The surface this binder covers is a patch of strands and adjoining loops, where hydrophobic side chains lie among charged ones. It belongs to a peptidase M48 domain-containing protein from Desulfuromonas sp., and the binder is a 122-residue nanobody.

Target sequence: MALILLLFVALGGCASPERTPYRVLHVPEHMIVVDPDFEGLGHYLPATPVRPAVIILRQLPNDDPLTWEIAGHEVGHLLHDVAGLPHPYE

Starting nanobody: QVQLVETGGGLVQAGGSLRLSCAASGNTFRIYIMGWYRQAPGKQRELVAAIFKGGVTYYADSVQGRFTISRDNAKNAVYLQMNSLTPEDTAVYFCNAEAVNVPNPPLDQEYWGQGTQVTVSS

Here is the predicted structure of the unmutated complex.
């Protein structure tokens, strides 16, 4: 009882997710590479001063929900870079 | 480490052709993207063409239909066939390679050659 209560309080168990502020983001030029033989399911290469960002996907999103999750993950990296937010590597 | 060596640059008349070659040596098996960039005096370096490990290509609009990038994975080499050259194509051309580390994206790496001069006379 007490341990569960302390964990609940410590984690802020009823706290709402942090709300993203309203912003208009301009997404610059980028490349999306569809490579069925890619070693991974997806990959993100950030933009450099001389090359736009590159998103690599093994396949475009289709009726398999996993393909949407993978594409969203890689697009999420691009959006975080555009917004100036840190993004996790996973 | 990867080392890139460009060859094939030179002087050519407008309307002519050149073929650039770039040989990669060293630890090359993680190279995923190879490409050609160019830099004219006083201008920023720009991507001209790229080829991905699976053979998919990208071309800048200014060279589409005139330039062809190709890759020989067995030789770890990339080539740029440049046709219908104009004086606006005059630049130092640089070979580039990008290695991808799928489990550890922070270990992704980029490599550059020293460049080869292409001069297109009127």
């Amino acid at each position: 009882m007490a341990l569960i209560l302390l964990l609940f309080v410590a984690l802020g168990g009823c706290a709402s997710p942090e709300r993203t502020p309203y912003r208009v983001l301009h997404v610059p030029e980028h490349m999306i590479v569809v490579d069925p033989d890619f070693e991974g399911l997806g990959h993100y290469l950030p933009a450099t001063p001389v090359r736009p960002a590159v998103i690599i996907l093994r396949q475009l999103p289709n009726d398999d929900p996993l393909t949407w999750e993978i594409a969203g993950h890689e697009v999420g990296h691009l959006l975080h870079d555009v917004a100036g937010l840190p993004h996790p590597y996973e | 480490q990867v080392q890139l060596v460009e060859t094939g640059g030179g002087l050519v008349q407008a309307g002519g052709s050149l073929r650039l070659s770039c040989a990669a040596s060293g630890n090359t098996f993680r190279i995923y993207i190879m490409g050609w960039y160019r830099q004219a005096p006083g201008k920023q370096r720009e991507l001209v063409a790229a080829i991905f490990k699976g053979g998919v290509t990208y071309y800048a609009d200014s060279v589409q239909g005139r330039f062809t990038i190709s890759r020989d994975n067995a030789k770890n080499a990339v080539y740029l066939q440049m046709n219908s050259l104009t004086p606006e194509d005059t630049a130092v051309y640089f070979c580039n390679a990008e290695a991808v580390n799928v489990p550890n994206p922070p270990l992704d790496q980029e490599y550059w050659g020293q460049g080869t001069q292409v001069t297109v006379s009127s």

Nothing here is measured in a lab: every structure and outcome is computed. Residues are numbered sequentially along each chain, without an antibody scheme. Each candidate is made from, and compared with, the best design so far, called the template.

## Candidate 1

Is the interaction with the target likely to be reinforced by Ile33Gly + Phe52Ile + Pro105Gly + Asp108Gln?

Prediction: No, it is likely badly undermined.

In the template, binder Ile33 grazes target Leu45, and Phe52 in CDR2 rests on target Val33 and Val54. In CDR3, Pro105 lies against target His43, while Asp108 hydrogen-bonds to it and touches target Leu45. The candidate has no reliable pose. Smaller side chains may leave gaps, but no mutation can be singled out.

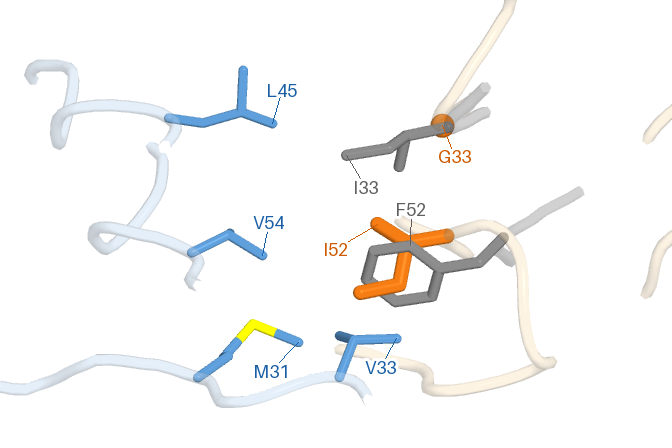
Phe52Ile and Ile33Gly near target Met31, Val33, Leu45 and Val54, with old side chains gray, new ones orange and target residues blue. Each close-up shows one of several predicted models, with close polar atoms joined by dashes; a bond that most other predictions lack is treated as absent in the text.

## Candidate 2

Is binding impaired by Glu98Asn?

Prediction: Not at all; it is enhanced.

Binder Glu98, in CDR3, forms a salt bridge with target Arg51, which asparagine only brushes. Binder Asp108 also settles against target His43. Why does losing a salt bridge help? Perhaps burying the carboxylate costs more than the pairing repays. This candidate becomes the template.

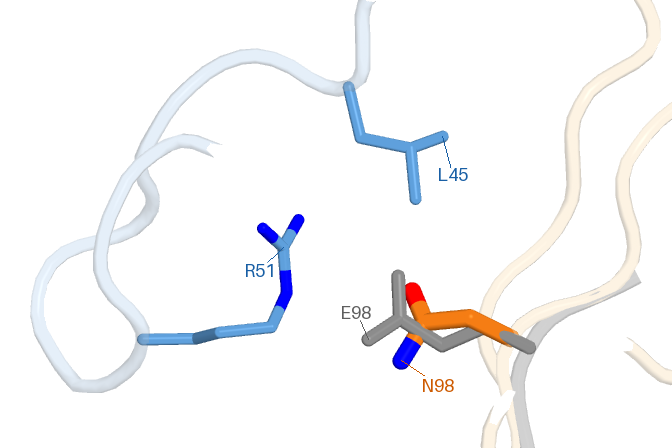
Glu98Asn beside target Leu45 and Arg51.

## Candidate 3

Is a colleague right to expect Tyr58Lys + Asn98Glu + Asp108Arg + Glu110Phe to bind more poorly than the template?

Prediction: Yes, far more poorly.

The binder gives up the Tyr58 ring on target Met31, the Asp108 hydrogen bond partner for target His43, and Glu110, which skims target Thr48 and Arg51. It also undoes the previous gain. No dependable pose emerges to separate these effects.

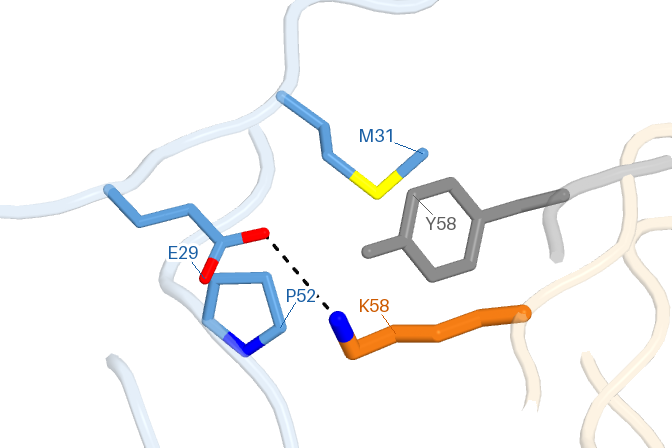
Tyr58Lys near target Glu29, Met31 and Pro52.

## Candidate 4

Should Asn98Gln be avoided?

Prediction: Not necessarily; it is about neutral.

The longer amide trades a glancing contact with target Arg51 for packing on target Leu45. Glutamine is about the size of the original glutamate, suggesting that charge matters here more than length. The template keeps Asn98.

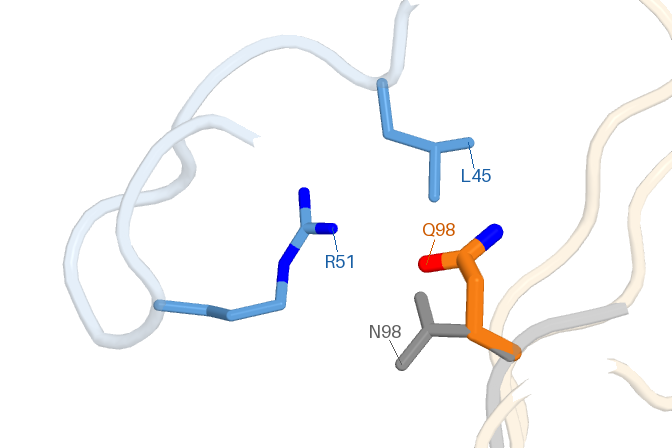
Asn98Gln with target Leu45 and Arg51.

## Candidate 5

Does the Asn98Lys + Asp108Trp variant bind the target more tightly than the template?

Prediction: No; binding is much weaker.

The complex cannot be placed with confidence. Lysine would bring positive charge toward target Arg51, and tryptophan would put a bulky ring where aspartate hydrogen-bonds to target His43. Either could be responsible.

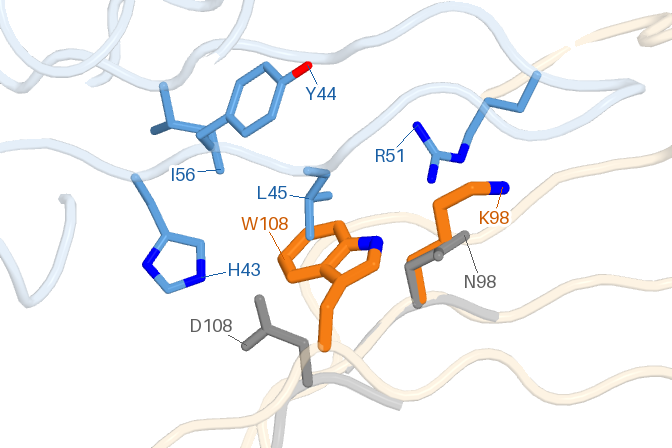
Asp108Trp and Asn98Lys laid onto the earlier design's pose, near target His43, Leu45 and Arg51.

## Candidate 6

Is Tyr32Glu + Asn98Leu likely to strengthen the interaction?

Prediction: No, it is likely weakened.

Binder Tyr32, in CDR1, hydrogen-bonds to target Asp35 and packs against target Phe38 and Ile56. Glutamate keeps only the Phe38 contact and sets its negative charge near Asp35, a plausible source of repulsion. Binder Leu98 leans on target Arg51, but its own effect is unknown.

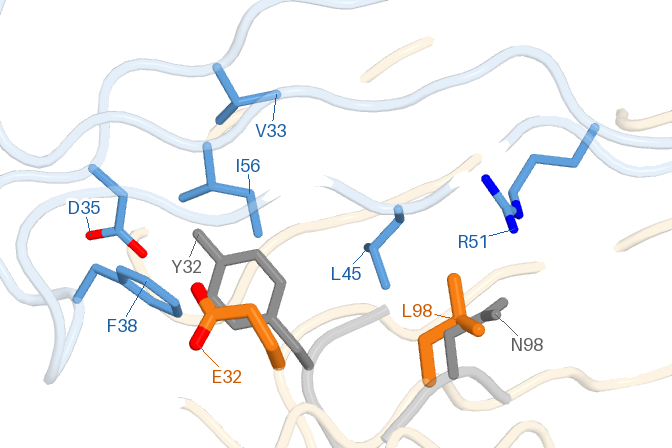
Tyr32Glu and Asn98Leu among target Asp35, Phe38, Leu45, Arg51 and Ile56.

## Candidate 7

Does binding suffer with Lys53Gly + Val56Ile + Val100Leu + Pro106Ala?

Prediction: Not at all; it improves.

Binder Leu100 meets the same target residues as valine, Phe38, His43 and Leu45, and may fill that largely hydrophobic site better. Binder Ile56 newly reaches target Asp35. Position 53 still only grazes Asp35, and 106 makes no lasting contact. Binder Ile33 and Asn98 now pack on target Leu45, while Asp108 leaves it. The credit cannot be divided, and all four mutations enter the template.

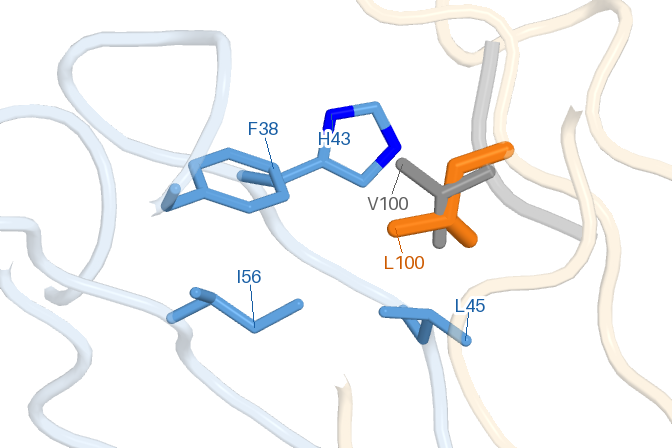
Val100Leu among target Phe38, His43, Leu45 and Ile56.

## Candidate 8

Suppose a colleague expects Leu100Ser to weaken binding. Should we agree?

Prediction: Yes, and the loss is large.

This single mutation leaves no trustworthy pose. Serine is probably too small and polar to cover target Phe38, His43 and Leu45, which marks binder position 100 as a likely anchor.

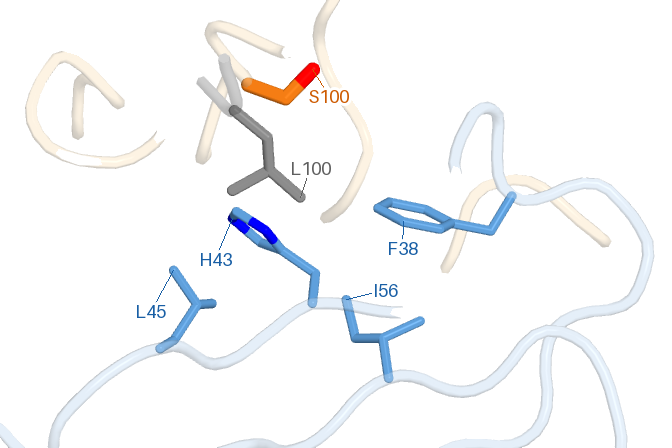
Leu100Ser with target Phe38, His43, Leu45 and Ile56.

## Candidate 9

Is Gly54Pro + Tyr58Phe a pair to avoid?

Prediction: Not necessarily; it makes little difference.

Both lie in CDR2. Proline, like glycine, just skims target Asp35, and phenylalanine rests on target Met31 as tyrosine does. The hydroxyl at binder position 58 seems dispensable. The template stands.

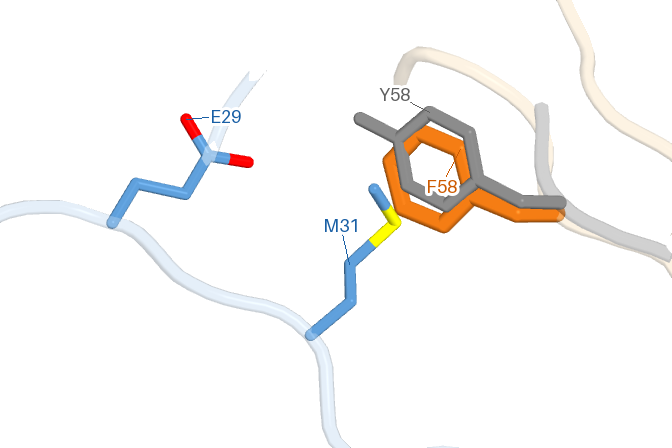
Tyr58Phe beside target Glu29 and Met31.

## Candidate 10

Does Tyr32Arg + Leu100Pro give tighter binding than the template?

Prediction: No; it is far weaker.

Binder Arg32 forms a salt bridge with target Asp35 and a hydrogen bond to the backbone of target Asp37, keeping Phe38 but losing target Ile56. Binder Pro100 no longer reaches target Leu45, and framework Tyr37 leaves target Val50. The new polar contacts apparently cannot make up for the lost packing.

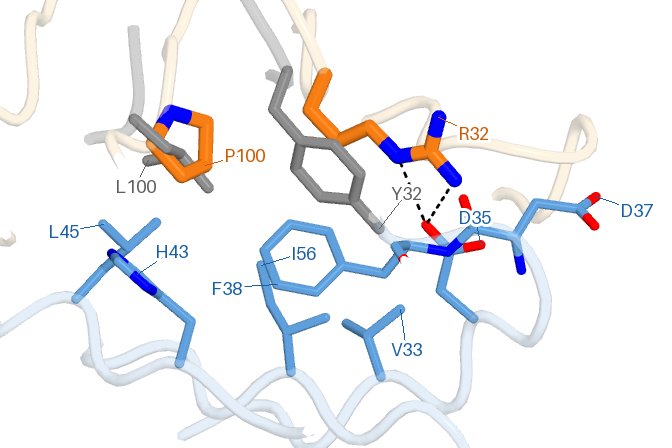
Tyr32Arg and Leu100Pro near target Asp35, Asp37, Phe38, His43 and Leu45.

## Candidate 11

Is the interaction likely to be reinforced by Gly53Tyr + Asn101Lys?

Prediction: No, it is likely severely undermined.

Binder Gly53 and Asn101 lightly touch target Asp35 and His43, respectively, and neither replacement holds a contact. Binder Ile33 also slips off target Leu45. These small changes do not explain so large a drop.

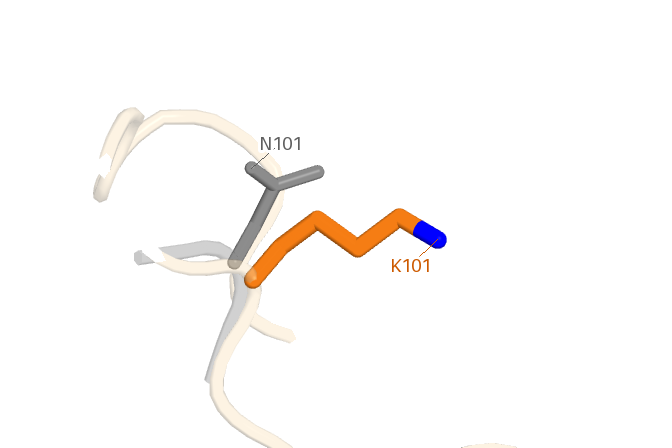
Asn101Lys, with no target residue close enough to be drawn.

## Candidate 12

Is binding impaired by Asn98Asp + Leu100Val + Gln109Glu + Glu110Asp?

Prediction: Yes, it is impaired.

Binder Asp98 exchanges packing on target Leu45 for a salt bridge with target Arg51, and Val100 keeps leucine's partners with less bulk. Neither new residue at 109 or 110 holds a contact. The result fits the idea that an acid at 98 is unhelpful, though it does not isolate that mutation.

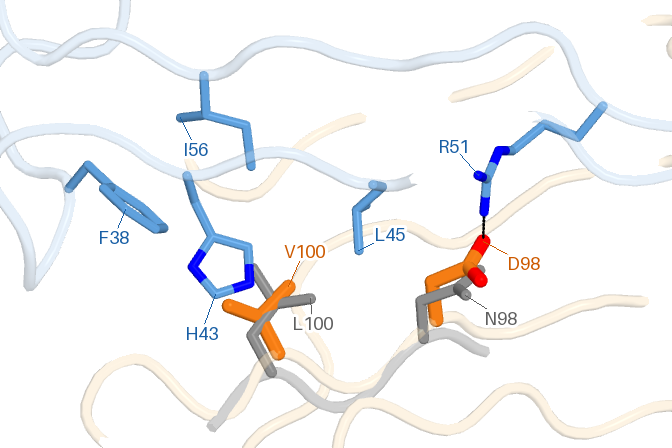
Leu100Val and Asn98Asp with target Phe38, His43, Leu45 and Arg51.

## Candidate 13

A colleague thinks Gly53Val + Tyr58Leu binds more poorly than the template. Is that so?

Prediction: Yes, by a wide margin.

Binder Leu58 still meets target Met31, but Val53 loses glycine's faint contact with target Asp35, and binder Ile33 leaves target Leu45. Position 58 may need a ring, or this CDR2 may favor glycine at 53. The contacts do not decide.

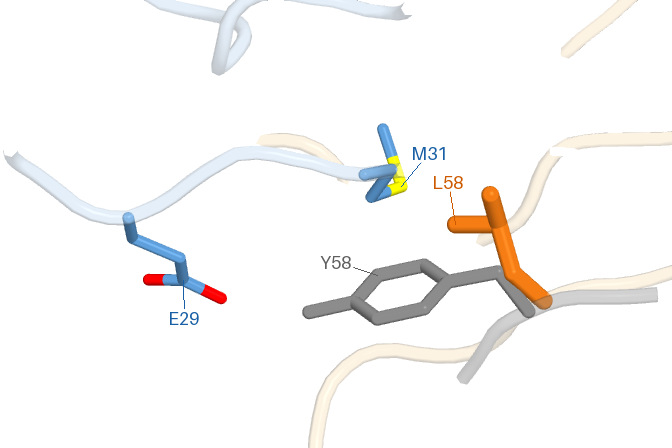
Tyr58Leu near target Glu29 and Met31.

## Candidate 14

Should we steer clear of Asn98Val?

Prediction: Not necessarily; binding is comparable.

Valine lies against target Leu45 just as asparagine does, while binder Asp108 gains a contact there and Ile33 loses one. An amide therefore seems unnecessary at binder position 98. Asn98 stays.

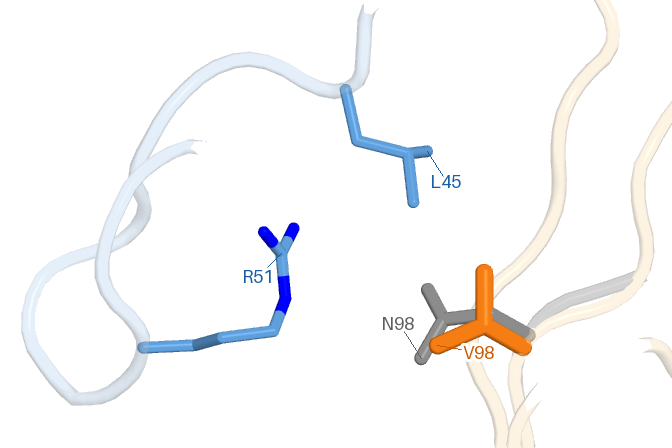
Asn98Val beside target Leu45 and Arg51.

## Candidate 15

Does the Leu100Glu + Asp108Tyr variant hold the target more tightly than the template?

Prediction: No; binding falls sharply.

No convincing pose is found. Glutamate would push a charge against target Phe38 and Leu45, and tyrosine replaces the aspartate bonded to target His43. Both are plausible causes.

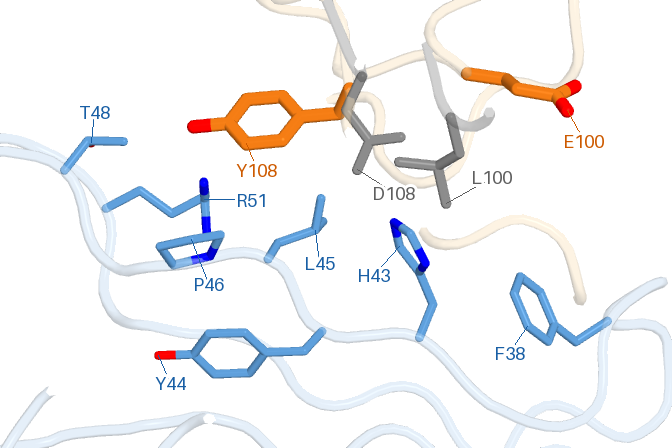
Asp108Tyr and Leu100Glu near target Phe38, His43, Tyr44 and Leu45.

## Candidate 16

Is Tyr32Val + Pro105Asn likely to reinforce the interaction?

Prediction: No, it is likely undermined.

Binder Val32 loses the hydrogen bond to target Asp35 and now touches target Phe38, His43 and Leu45, the very residues that binder Leu100 lets go. Asn105 lacks proline's contact with target His43. The interface seems to rearrange, and new packing by binder Arg30 and Phe52 does not compensate.

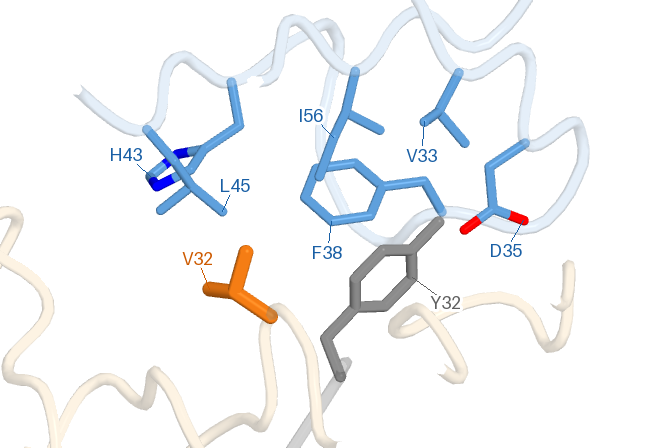
Tyr32Val among target Asp35, Phe38, His43, Leu45 and Ile56.

## Candidate 17

Does Ile56Val in the binder impair binding?

Prediction: No, it is preserved.

The shorter side chain loses target Asp35, and binder Ile33 loses target Leu45, so neither contact appears essential. The gain in candidate 7 probably owes more to its other mutations. The template retains isoleucine.

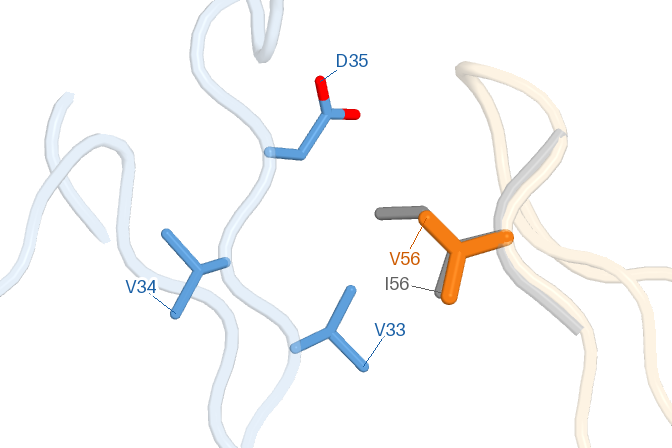
Ile56Val next to target Val33, Val34 and Asp35.

## Candidate 18

Would a colleague be right that Tyr32Leu binds more poorly than the template?

Prediction: Yes, much more poorly.

Leucine touches target His43 but gives up tyrosine's contacts with target Asp35, Phe38 and Ile56. Binder Val102 loses target Glu39, and a new hydrogen bond from the binder's Gly54 backbone to Asp35 is no rescue. Hydrophobicity alone seems insufficient at position 32.

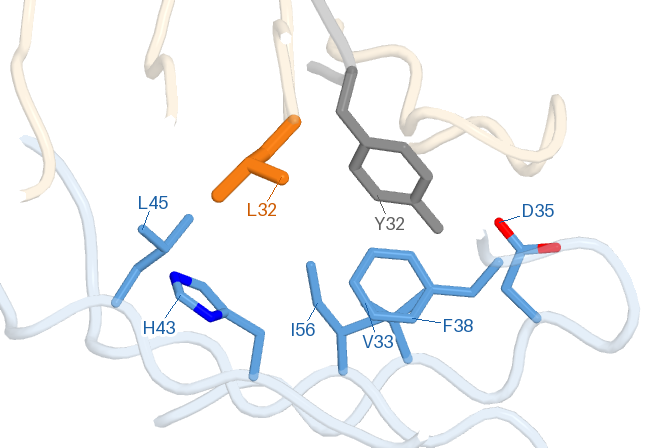
Tyr32Leu with target Asp35, Phe38, His43 and Ile56.

## Candidate 19

Should Gly54Lys + Gln109Glu be avoided?

Prediction: No, it boosts binding.

Binder position 54 goes from skimming target Asp35 to skimming target Asp37, and binder Ile56 gains packing on target Val33. Position 109 still has no stable contact. Lysine may benefit from the acidic surroundings, although no salt bridge appears and neither mutation is tested alone. Both are kept.

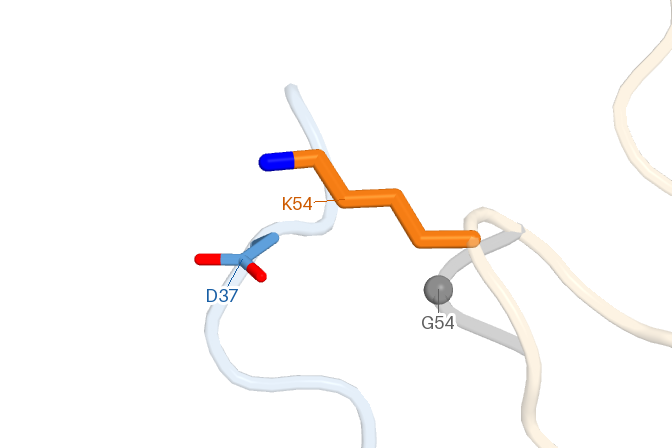
Gly54Lys near target Asp37.

## What the target asks for

Candidate 19 is the best design overall, carrying Lys53Gly + Gly54Lys + Val56Ile + Glu98Asn + Val100Leu + Pro106Ala + Gln109Glu. It is predicted to bind far better than the start, with moderate confidence in the modelled interface.

Final nanobody: QVQLVETGGGLVQAGGSLRLSCAASGNTFRIYIMGWYRQAPGKQRELVAAIFGKGITYYADSVQGRFTISRDNAKNAVYLQMNSLTPEDTAVYFCNANALNVPNPALDEEYWGQGTQVTVSS

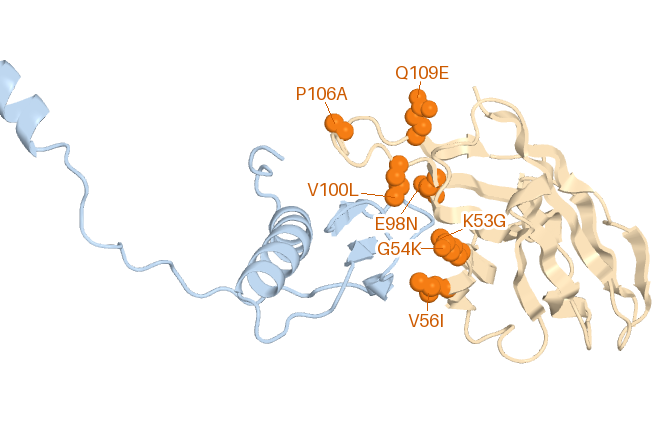
The final complex, target pale blue and binder pale orange, with side chains that differ from the start as orange spheres.

The predictions favor two anchors on the binder. One is tyrosine at 32, whose ring meets target Phe38 and Ile56 while its hydroxyl can reach Asp35. The other is a branched hydrophobic side chain at 100, leucine in the best design, against target Phe38, His43 and Leu45. At 98 they favor an uncharged residue such as asparagine, glutamine or valine.

Around these, they support keeping Asp108 and Pro105 on target His43, Phe52 and an aromatic residue at 58 on the Met31 and Val33 strand, and glycine at 53, although this evidence comes from combined mutations. Binder Tyr37, Arg45 and Trp112 cover target Val50 but are never varied.

The predictions argue against replacing binder Tyr32, putting a polar residue at 100, or pursuing salt bridges with target Arg51 or Asp35 at the expense of packing.